A glutamine on one of the target's helices sits at the crossroads of this site, reached by side chains from both helices of a 66-residue minibinder. The target is the UPF0342 protein CN497_20185 from Bacillaceae.

Target sequence: MDVNLYNMTHDFERVLRRSNEFKSLKNIYREVNADPETKKLFNKFHNLQIELQNKQMTGQKIMRDEIEEVQKIGEVVQKNEIIVRLTEAEQRMNILIMELSKIITKPLQELYGKFEER

Starting binder sequence: SNLTPEERQKRIKAVYVAIISLRMSLRWAAIKHNAGGFPSAEAGFKEFDGLNAQASEYKAELRALQ

Modelled complex:
């Protein structure tokens, strides 16, 4: 009797869509999209974070005024209730997805690890 | 613990900003991992776990400050 991995994957998709983590995230995204100024602020903060992360990865020096700008924008962002709730919901969802990714990939990582070690 | 009320509030604000910044880094790391942007799955997991551990440390500090 064959186990159909794709059928199990479709069952997982249905469960994920019903999860509290997904429902919360979906509702909060509706709130962000209904408020263009909130969406604009979130994107501004996100893009600034990516810019600084890229500098860090390439060994470029992050100047003091760049750190202060992140702090200033971050203080505005953290006072926005919708954005704070969005980042919380995204964190929970991303933790869940990464944990599932570890479980799904573990058999292959164990095989690859044996070859790499020896 | 021996901070003035003003120093405590300033630190609380800084910790909130650090937490929300780390959540954005977690978001980016998850997107990058799912797109195959790390040299290996293990590298992506390691980056994500490190960021999450930092966020947990800041959350613990926040609880201690309040």
């Amino acid at each position: 009797m064959d186990v159909n991995l794709y059928n199990m994957t479709h069952d997982f998709e249905r469960v994920l869509r019903r999860s509290n983590e997904f429902k919360s995230l979906k509702n909060i995204y509706r709130e962000v999209n209904a408020d263009p100024e909130t969406k604009k602020l979130f994107n501004k903060f996100h893009n600034l974070q990516i810019e600084l992360q890229n500098k860090q990865m390439t060994g470029q020096k992050i100047m003091r005024d760049e750190i202060e700008e992140v702090q200033k924008i971050g203080e505005v962002v953290q006072k926005n209730e919708i954005i704070v709730r969005l980042t919380e919901a995204e964190q929970r969802m991303n933790i869940l997805i990464m944990e599932l990714s570890k479980i799904i990939t573990k058999p292959l990582q164990e095989l690859y690890g044996k070859f790499e070690e020896r | 613990s021996n901070l003035t009320p003003e120093e405590r509030q300033k630190r609380i604000k800084a910790v909130y900003v650090a937490i929300i910044s780390l959540r954005m880094s977690l978001r980016w790391a998850a997107i990058k991992h799912n797109a195959g942007g790390f040299p290996s799955a293990e590298a992506g997991f390691k980056e994500f776990d490190g960021l999450n551990a930092q966020a947990s440390e800041y959350k613990a500090e926040l609880r201690a400050l309040q």

That glutamine is target Q91. Binder helix 1 runs past it and also covers the surface around target F45, H46 and Q78, while helix 2 lies along the stretch from target Q91 to Q109. Every structure and binding outcome here is computed, with no experiment behind it. Each variant is made from the best design so far, which we call the parent sequence.

## Variant 1: N34L and F45D

Binder N34 only grazes target I97, while binder F45, on helix 2, rests against target M98, S101, K102 and Q109. If we introduce N34L and F45D, we see much looser predicted binding. No reliable pose emerges. A short carboxylate is probably a poor substitute for a ring against methionine, but the two mutations cannot be separated. Neither is kept.

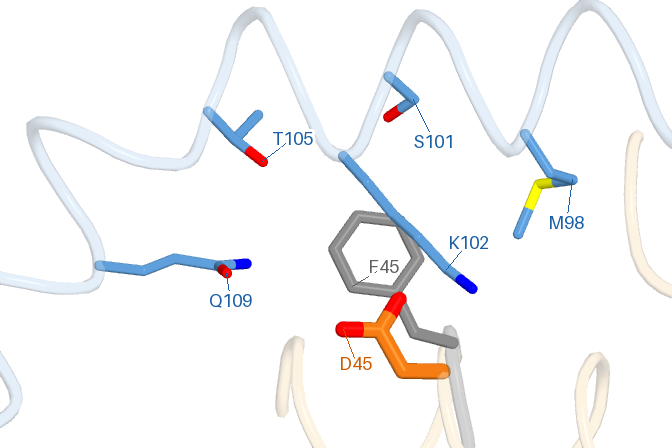
Binder F45D, laid onto the earlier design's pose, with the old side chain gray, the new one orange and target M98, S101, K102, T105 and Q109 blue. In every panel, a dashed line is a polar contact in that particular model; only those that persist from model to model count as bonds in the text.

## Variant 2: A14L

Binder A14, on helix 1, just brushes target Q71. With A14L, the modelled association seems to deteriorate sharply, and the parent sequence stands. The binder cannot be placed with confidence. Leucine may need more room than there is, though so faint a contact hardly explains the loss.

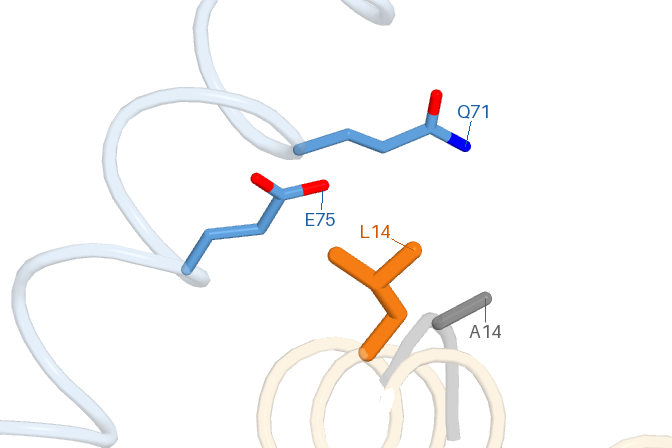
Binder A14L beside target Q71 and E75.

## Variant 3: N52Y

On helix 2, binder N52 hydrogen-bonds to target Q91 and leans on I95. The predicted outcome for N52Y, compared with the parent sequence, is a large loss. There is no dependable pose to inspect, but a bulky phenol is unlikely to reproduce the small amide's hydrogen bond in the same space. N52 stays.

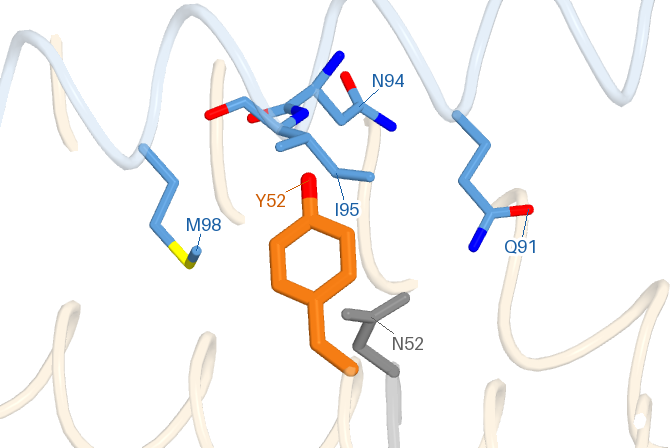
Binder N52Y with target Q91, N94, I95 and M98.

## Variant 4: I20V

Binder I20, on helix 1, sits in a mostly hydrophobic patch made of target F45, V77, Q78, V84 and T87. The binder with I20V is a weaker predicted hit than the parent sequence and is dropped. Its placement is uncertain. Valine keeps the branching but is one carbon smaller, so it may underfill the patch.

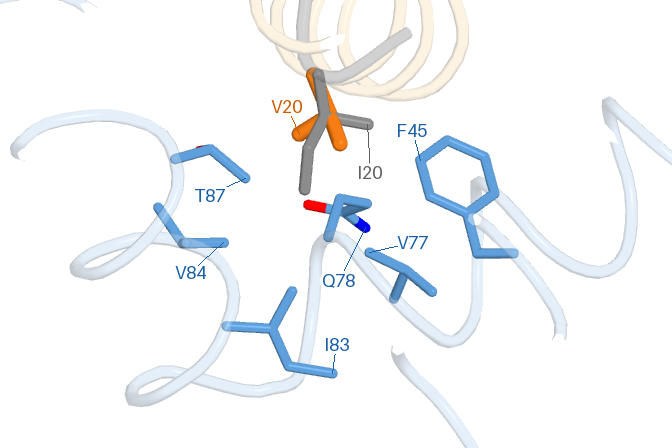
Binder I20V among target F45, V77, Q78, I83, V84 and T87.

## Variant 5: R23A

From helix 1, binder R23 lies along target T87, E88 and Q91, hydrogen-bonding to T87 and Q91 and forming a salt bridge with E88. Judged against the parent sequence, the R23A variant's computed hold is far looser. No convincing complex results, presumably because a methyl group supplies neither arginine's reach nor its polar tip. R23 is retained.

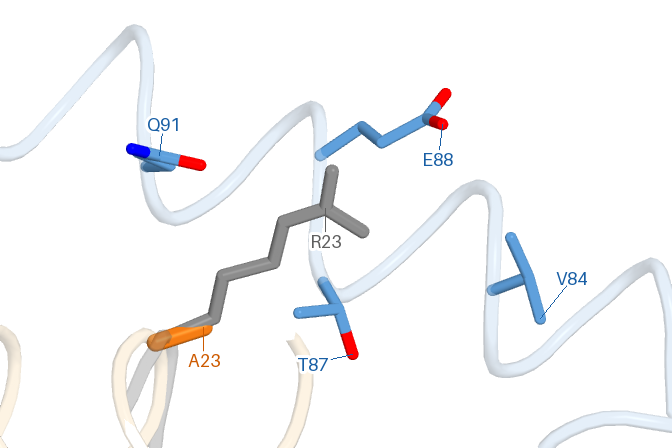
Binder R23A facing target V84, T87, E88 and Q91.

## Variant 6: F45H

Here the phenyl ring of binder F45, which covers target M98, S101, K102 and Q109, is the only thing changed. For the F45H variant, predicted affinity declines steeply, and we keep the parent sequence. The binding mode is unresolved. Histidine is smaller and more polar, which suggests that aromaticity alone is not enough for this surface.

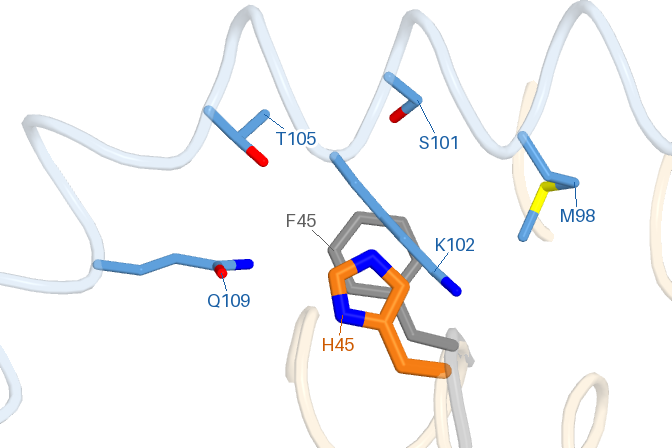
Binder F45H, laid onto the earlier design's pose, near target M98, S101, K102, T105 and Q109.

## Variant 7: V17L

Binder V17, on helix 1, nestles against target Q71, G74 and E75. If we introduce V17L, we see looser predicted binding, so valine stays. The pose is too uncertain to read. A glycine such as target G74 lets a neighbouring helix approach closely, and the longer leucine may interfere with that.

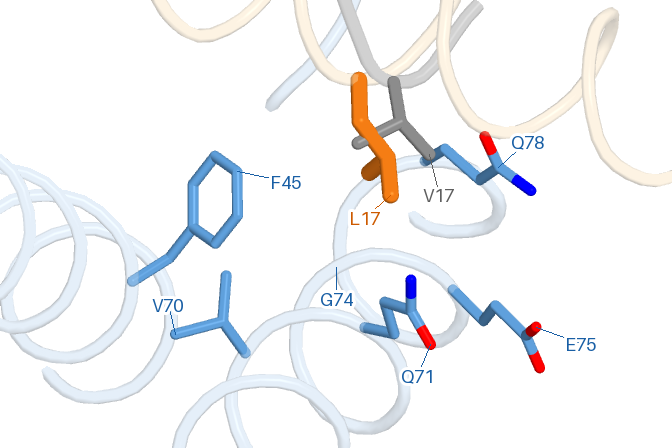
Binder V17L with target F45, V70, Q71, G74, E75 and Q78.

## Variant 8: V17A and E42D

The same binder valine, over target Q71, G74 and E75, now changes along with helix 2's E42, which scarcely reaches target Q109. With V17A and E42D, the modelled association seems to deteriorate greatly, and both are discarded. No trustworthy pose remains. Alanine may leave a gap where leucine was too large, although E42D could contribute.

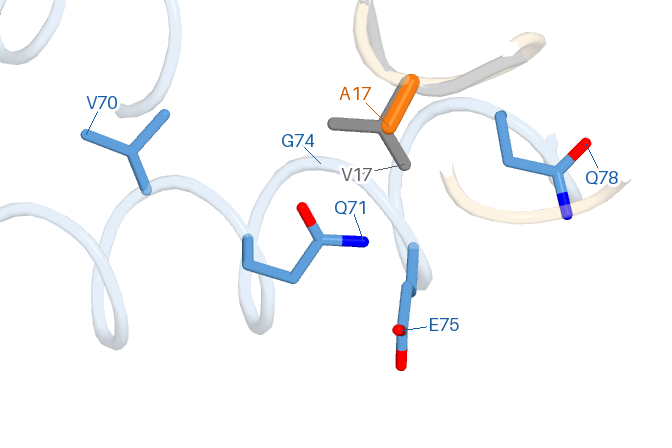
Binder V17A, laid onto the earlier design's pose, beside target V70, Q71, G74, E75 and Q78.

## Variant 9: L26M

Binder L26, on helix 1, rests on target Q91. The predicted outcome for L26M, relative to the parent sequence, is a large gain. M26 keeps Q91 and also reaches target I95, probably because its unbranched, flexible chain extends farther. Elsewhere, target Q49 loses its hydrogen bond with binder S21 and picks up packing from binder M24. This variant becomes the parent sequence.

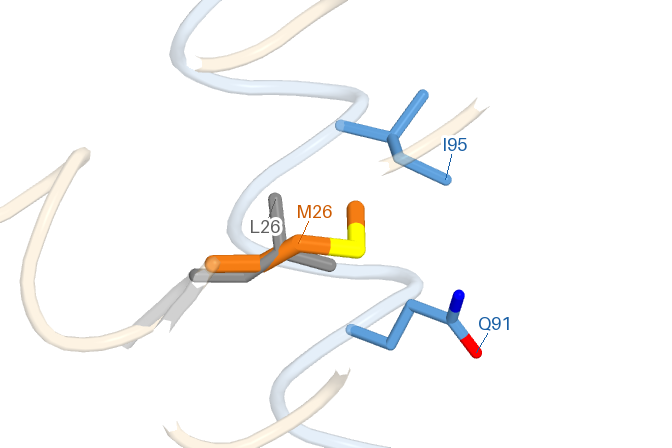
Binder L26M against target Q91 and I95.

## Variant 10: R23T

In this parent sequence, binder R23 still lies across target T87, E88 and Q91, with hydrogen bonds to T87 and Q91. The binder with R23T is a much weaker predicted hit and is set aside. It has no well-defined pose. Threonine can hydrogen-bond, but is probably too short to span the same partners.

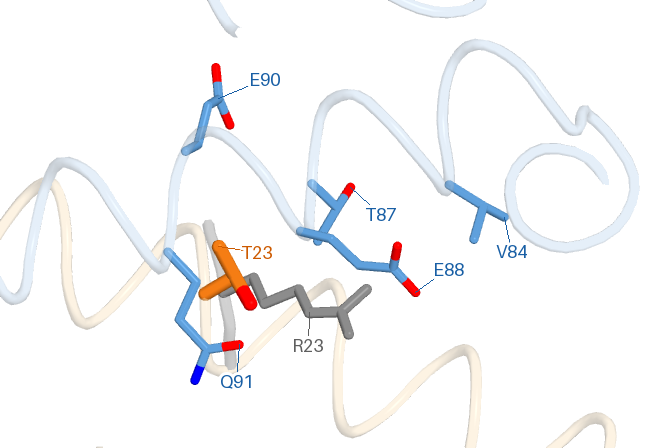
Binder R23T with target V84, T87, E88, E90 and Q91.

## Variant 11: Y16R and A55V

Binder Y16, on helix 1, leans on target Q78, and A55, on helix 2, skims target Q91. With Y16R and A55V, the computed hold is firmer than the parent sequence's. R16 still meets Q78, and V55 remains marginal. Binder V17 trades target E75 for Q78, binder A30 gains target M98, and binder I20 loses target T87. At target Q49, the S21 hydrogen bond replaces the M24 packing. The binder may have resettled, but neither mutation can be credited alone. Both are carried forward.

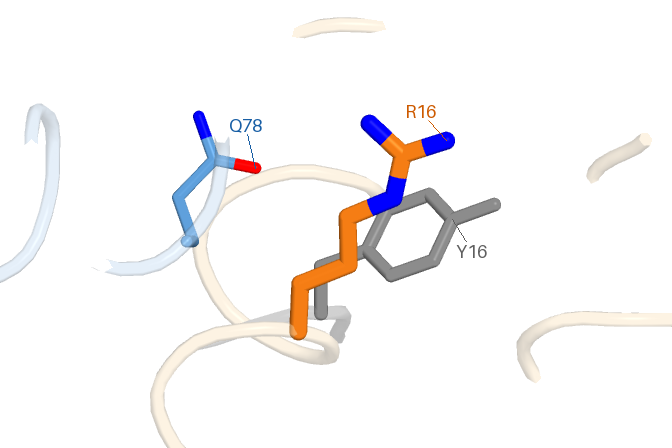
Binder Y16R next to target Q78.

## Variant 12: R16Q and W28T

Binder R16 contacts target Q78, while helix 1's W28, originally against target I50, now only brushes Q53. For the variant with R16Q and W28T, predicted affinity holds steady. The new residues keep those same contacts, which may explain why. Binder V17 shifts from target Q78 to Q71 and E75, A30 leaves target M98, and binder D49 nears the like-charged target E99. The parent sequence is unchanged.

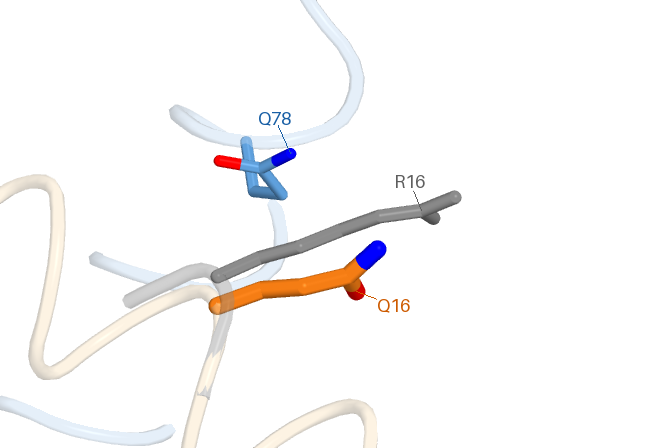
Binder R16Q next to target Q78.

## Variant 13: F48S

On helix 2, binder F48 covers target N94, I95 and M98. If we introduce F48S, we see far looser predicted binding. Serine hydrogen-bonds to N94 and still touches M98, and binder M26 gains N94, but I95 is out of serine's reach and binder A30 loses both N94 and M98. The new hydrogen bond apparently cannot repay the lost nonpolar burial, and F48 stays.

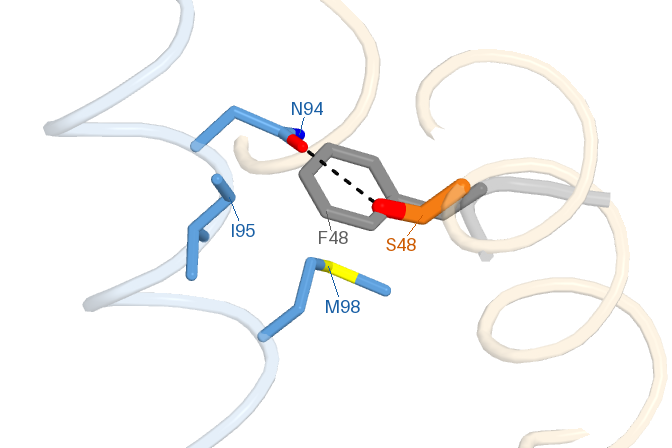
Binder F48S over target N94, I95 and M98.

## Variant 14: F45N

Binder F45 currently lies against target M98, S101 and K102. With F45N, the modelled association seems to deteriorate, so the mutation is not kept. Asparagine retains only K102, and the distant hydrogen bond from binder S21 to target Q49 disappears. The short amide probably lacks the reach to cover M98.

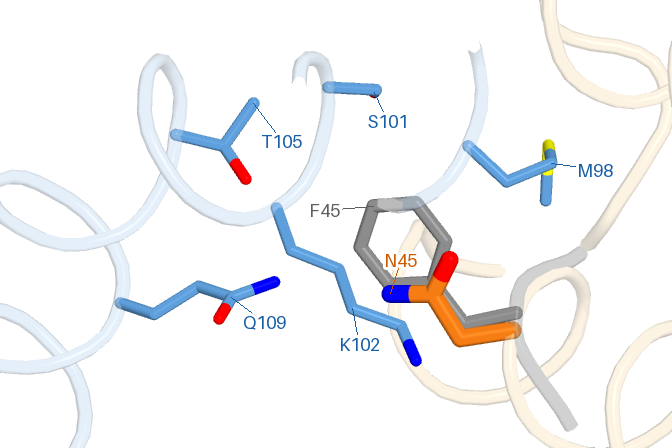
Binder F45N with target M98, S101, K102, T105 and Q109.

## Variant 15: R23V and A41S

Binder R23 packs along target T87, E88 and Q91, here with a salt bridge to E88 and a hydrogen bond to Q91. Binder A41, on helix 2, grazes target Q109. The predicted outcome for R23V with A41S is a loss, leaving the parent sequence in place. V23 touches target T87, E90 and Q91, and S41 stays peripheral. Binder I20 regains T87 and binder K59 hydrogen-bonds to Q91, while A30 loses target N94. Arginine's missing polar interactions are the likely cause, though R23V is not tested alone.

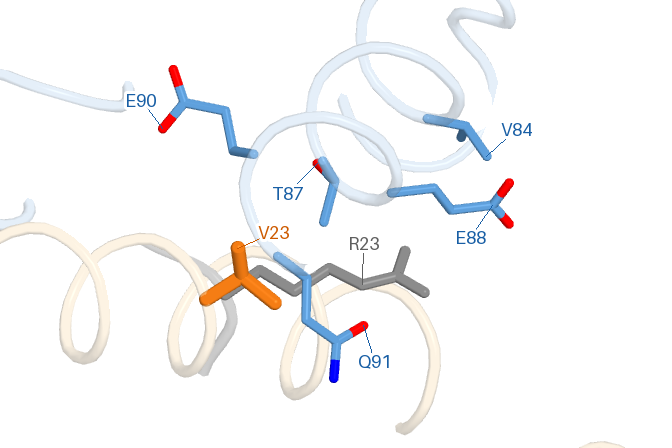
Binder R23V facing target V84, T87, E88, E90 and Q91.

## Variant 16: W28D

The indole of binder W28 makes only glancing contact with target Q53. The binder with W28D is a stronger predicted hit than the parent sequence. D28 hydrogen-bonds to target H46, binder S25 gains a hydrogen bond to Q53, and binder V17 reaches target F45. A carboxylate seems to suit this polar spot by engaging the histidine, which neither tryptophan nor threonine does. W28D joins the parent sequence.

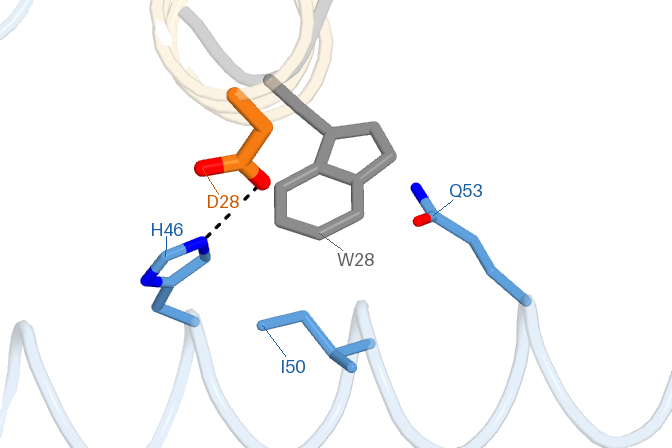
Binder W28D with target H46, I50 and Q53.

## Variant 17: K13R and F45Q

Binder K13, on helix 1, lies against target E75 and Q78, and binder F45 against target M98, S101 and K102. With K13R and F45Q, the computed hold is neither firmer nor looser, and the parent sequence stands. R13 keeps Q78 and forms a salt bridge with E75. Q45 packs against M98 and K102 and hydrogen-bonds to the M98 backbone, while binder D49 loses its salt bridge to K102. Glutamine may be long and flexible enough to stand in for the ring, or R13 may offset a cost.

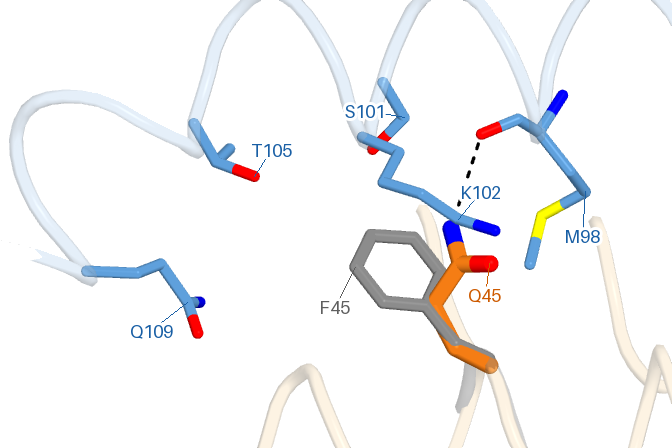
Binder F45Q near target M98, S101, K102, T105 and Q109.

## Variant 18: R16F and R23K

Binder R16 meets target Q78, and binder R23 spans target T87, E88 and Q91, hydrogen-bonding to Q91. For the variant with R16F and R23K, predicted affinity declines. F16 keeps Q78, and K23 keeps T87 and the Q91 interactions but loses E88. Binder K13 and V17 leave Q78, V17 gains target E75, and A30 leaves target M98. Lysine may only partly replace the broad guanidinium group, though R16F could share the blame. Neither is kept.

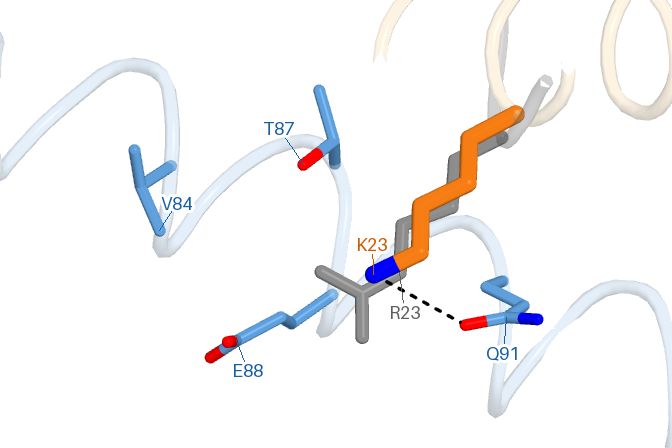
Binder R23K with target V84, T87, E88 and Q91.

## Variant 19: H33F and E42A

Binder H33, on helix 1, rests on target M98 and hydrogen-bonds to S101, while binder E42 hardly reaches target Q109. If we introduce H33F and E42A, we see steady predicted binding, and the parent sequence is retained. F33 packs against M98 and S101, A42 has no consistent target contact, and binder A30 loses M98. Ring packing may roughly balance the lost hydrogen bond.

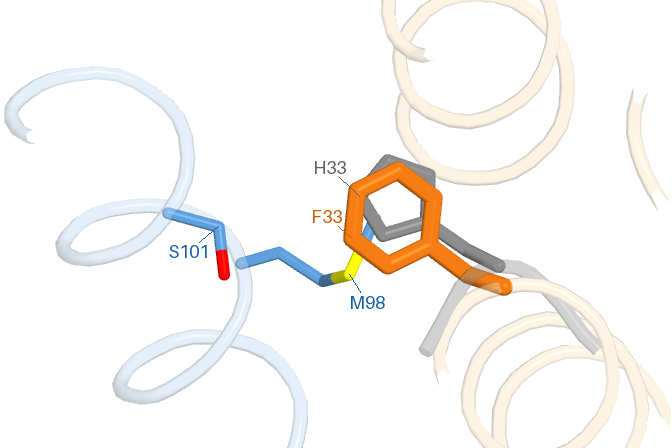
Binder H33F beside target M98 and S101.

## The resulting design

The best design carries Y16R, L26M, W28D and A55V. It is predicted to bind far better than the start, and its interface is modelled with confidence.

Final binder sequence: SNLTPEERQKRIKAVRVAIISLRMSMRDAAIKHNAGGFPSAEAGFKEFDGLNAQVSEYKAELRALQ

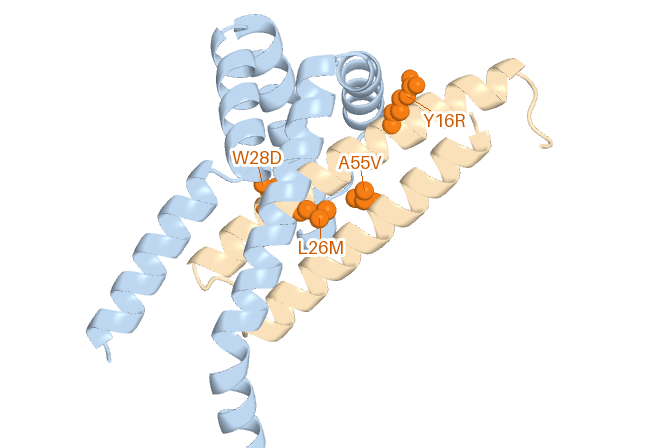
The whole final complex, with the target pale blue, the binder pale orange and the side chains that differ from the start as orange spheres.

## What this target wants

The predictions favor generous nonpolar cover over target I95 and M98, supplied by methionine at binder position 26 and phenylalanines at 45 and 48. Around target Q91 they favor a long arginine at binder position 23, which also reaches target T87 and E88, and a compact asparagine at 52. Toward target F45, G74 and Q78, size appears to matter, with valine preferred at binder position 17 and isoleucine at 20. Near target H46, Q49 and Q53, the favored arrangement is polar, with aspartate at binder position 28 and hydrogen bonds from binder S21 and S25.

Binder R16 and V55 are favored as a pair. Glutamine at 16 or 45, arginine at 13 and phenylalanine at 33 appear tolerated, each seen only alongside another mutation. The predictions argue against replacing R23, resizing V17, shortening I20, adding bulk at 14 or 52, and putting serine at 48 or histidine, asparagine and probably aspartate at 45.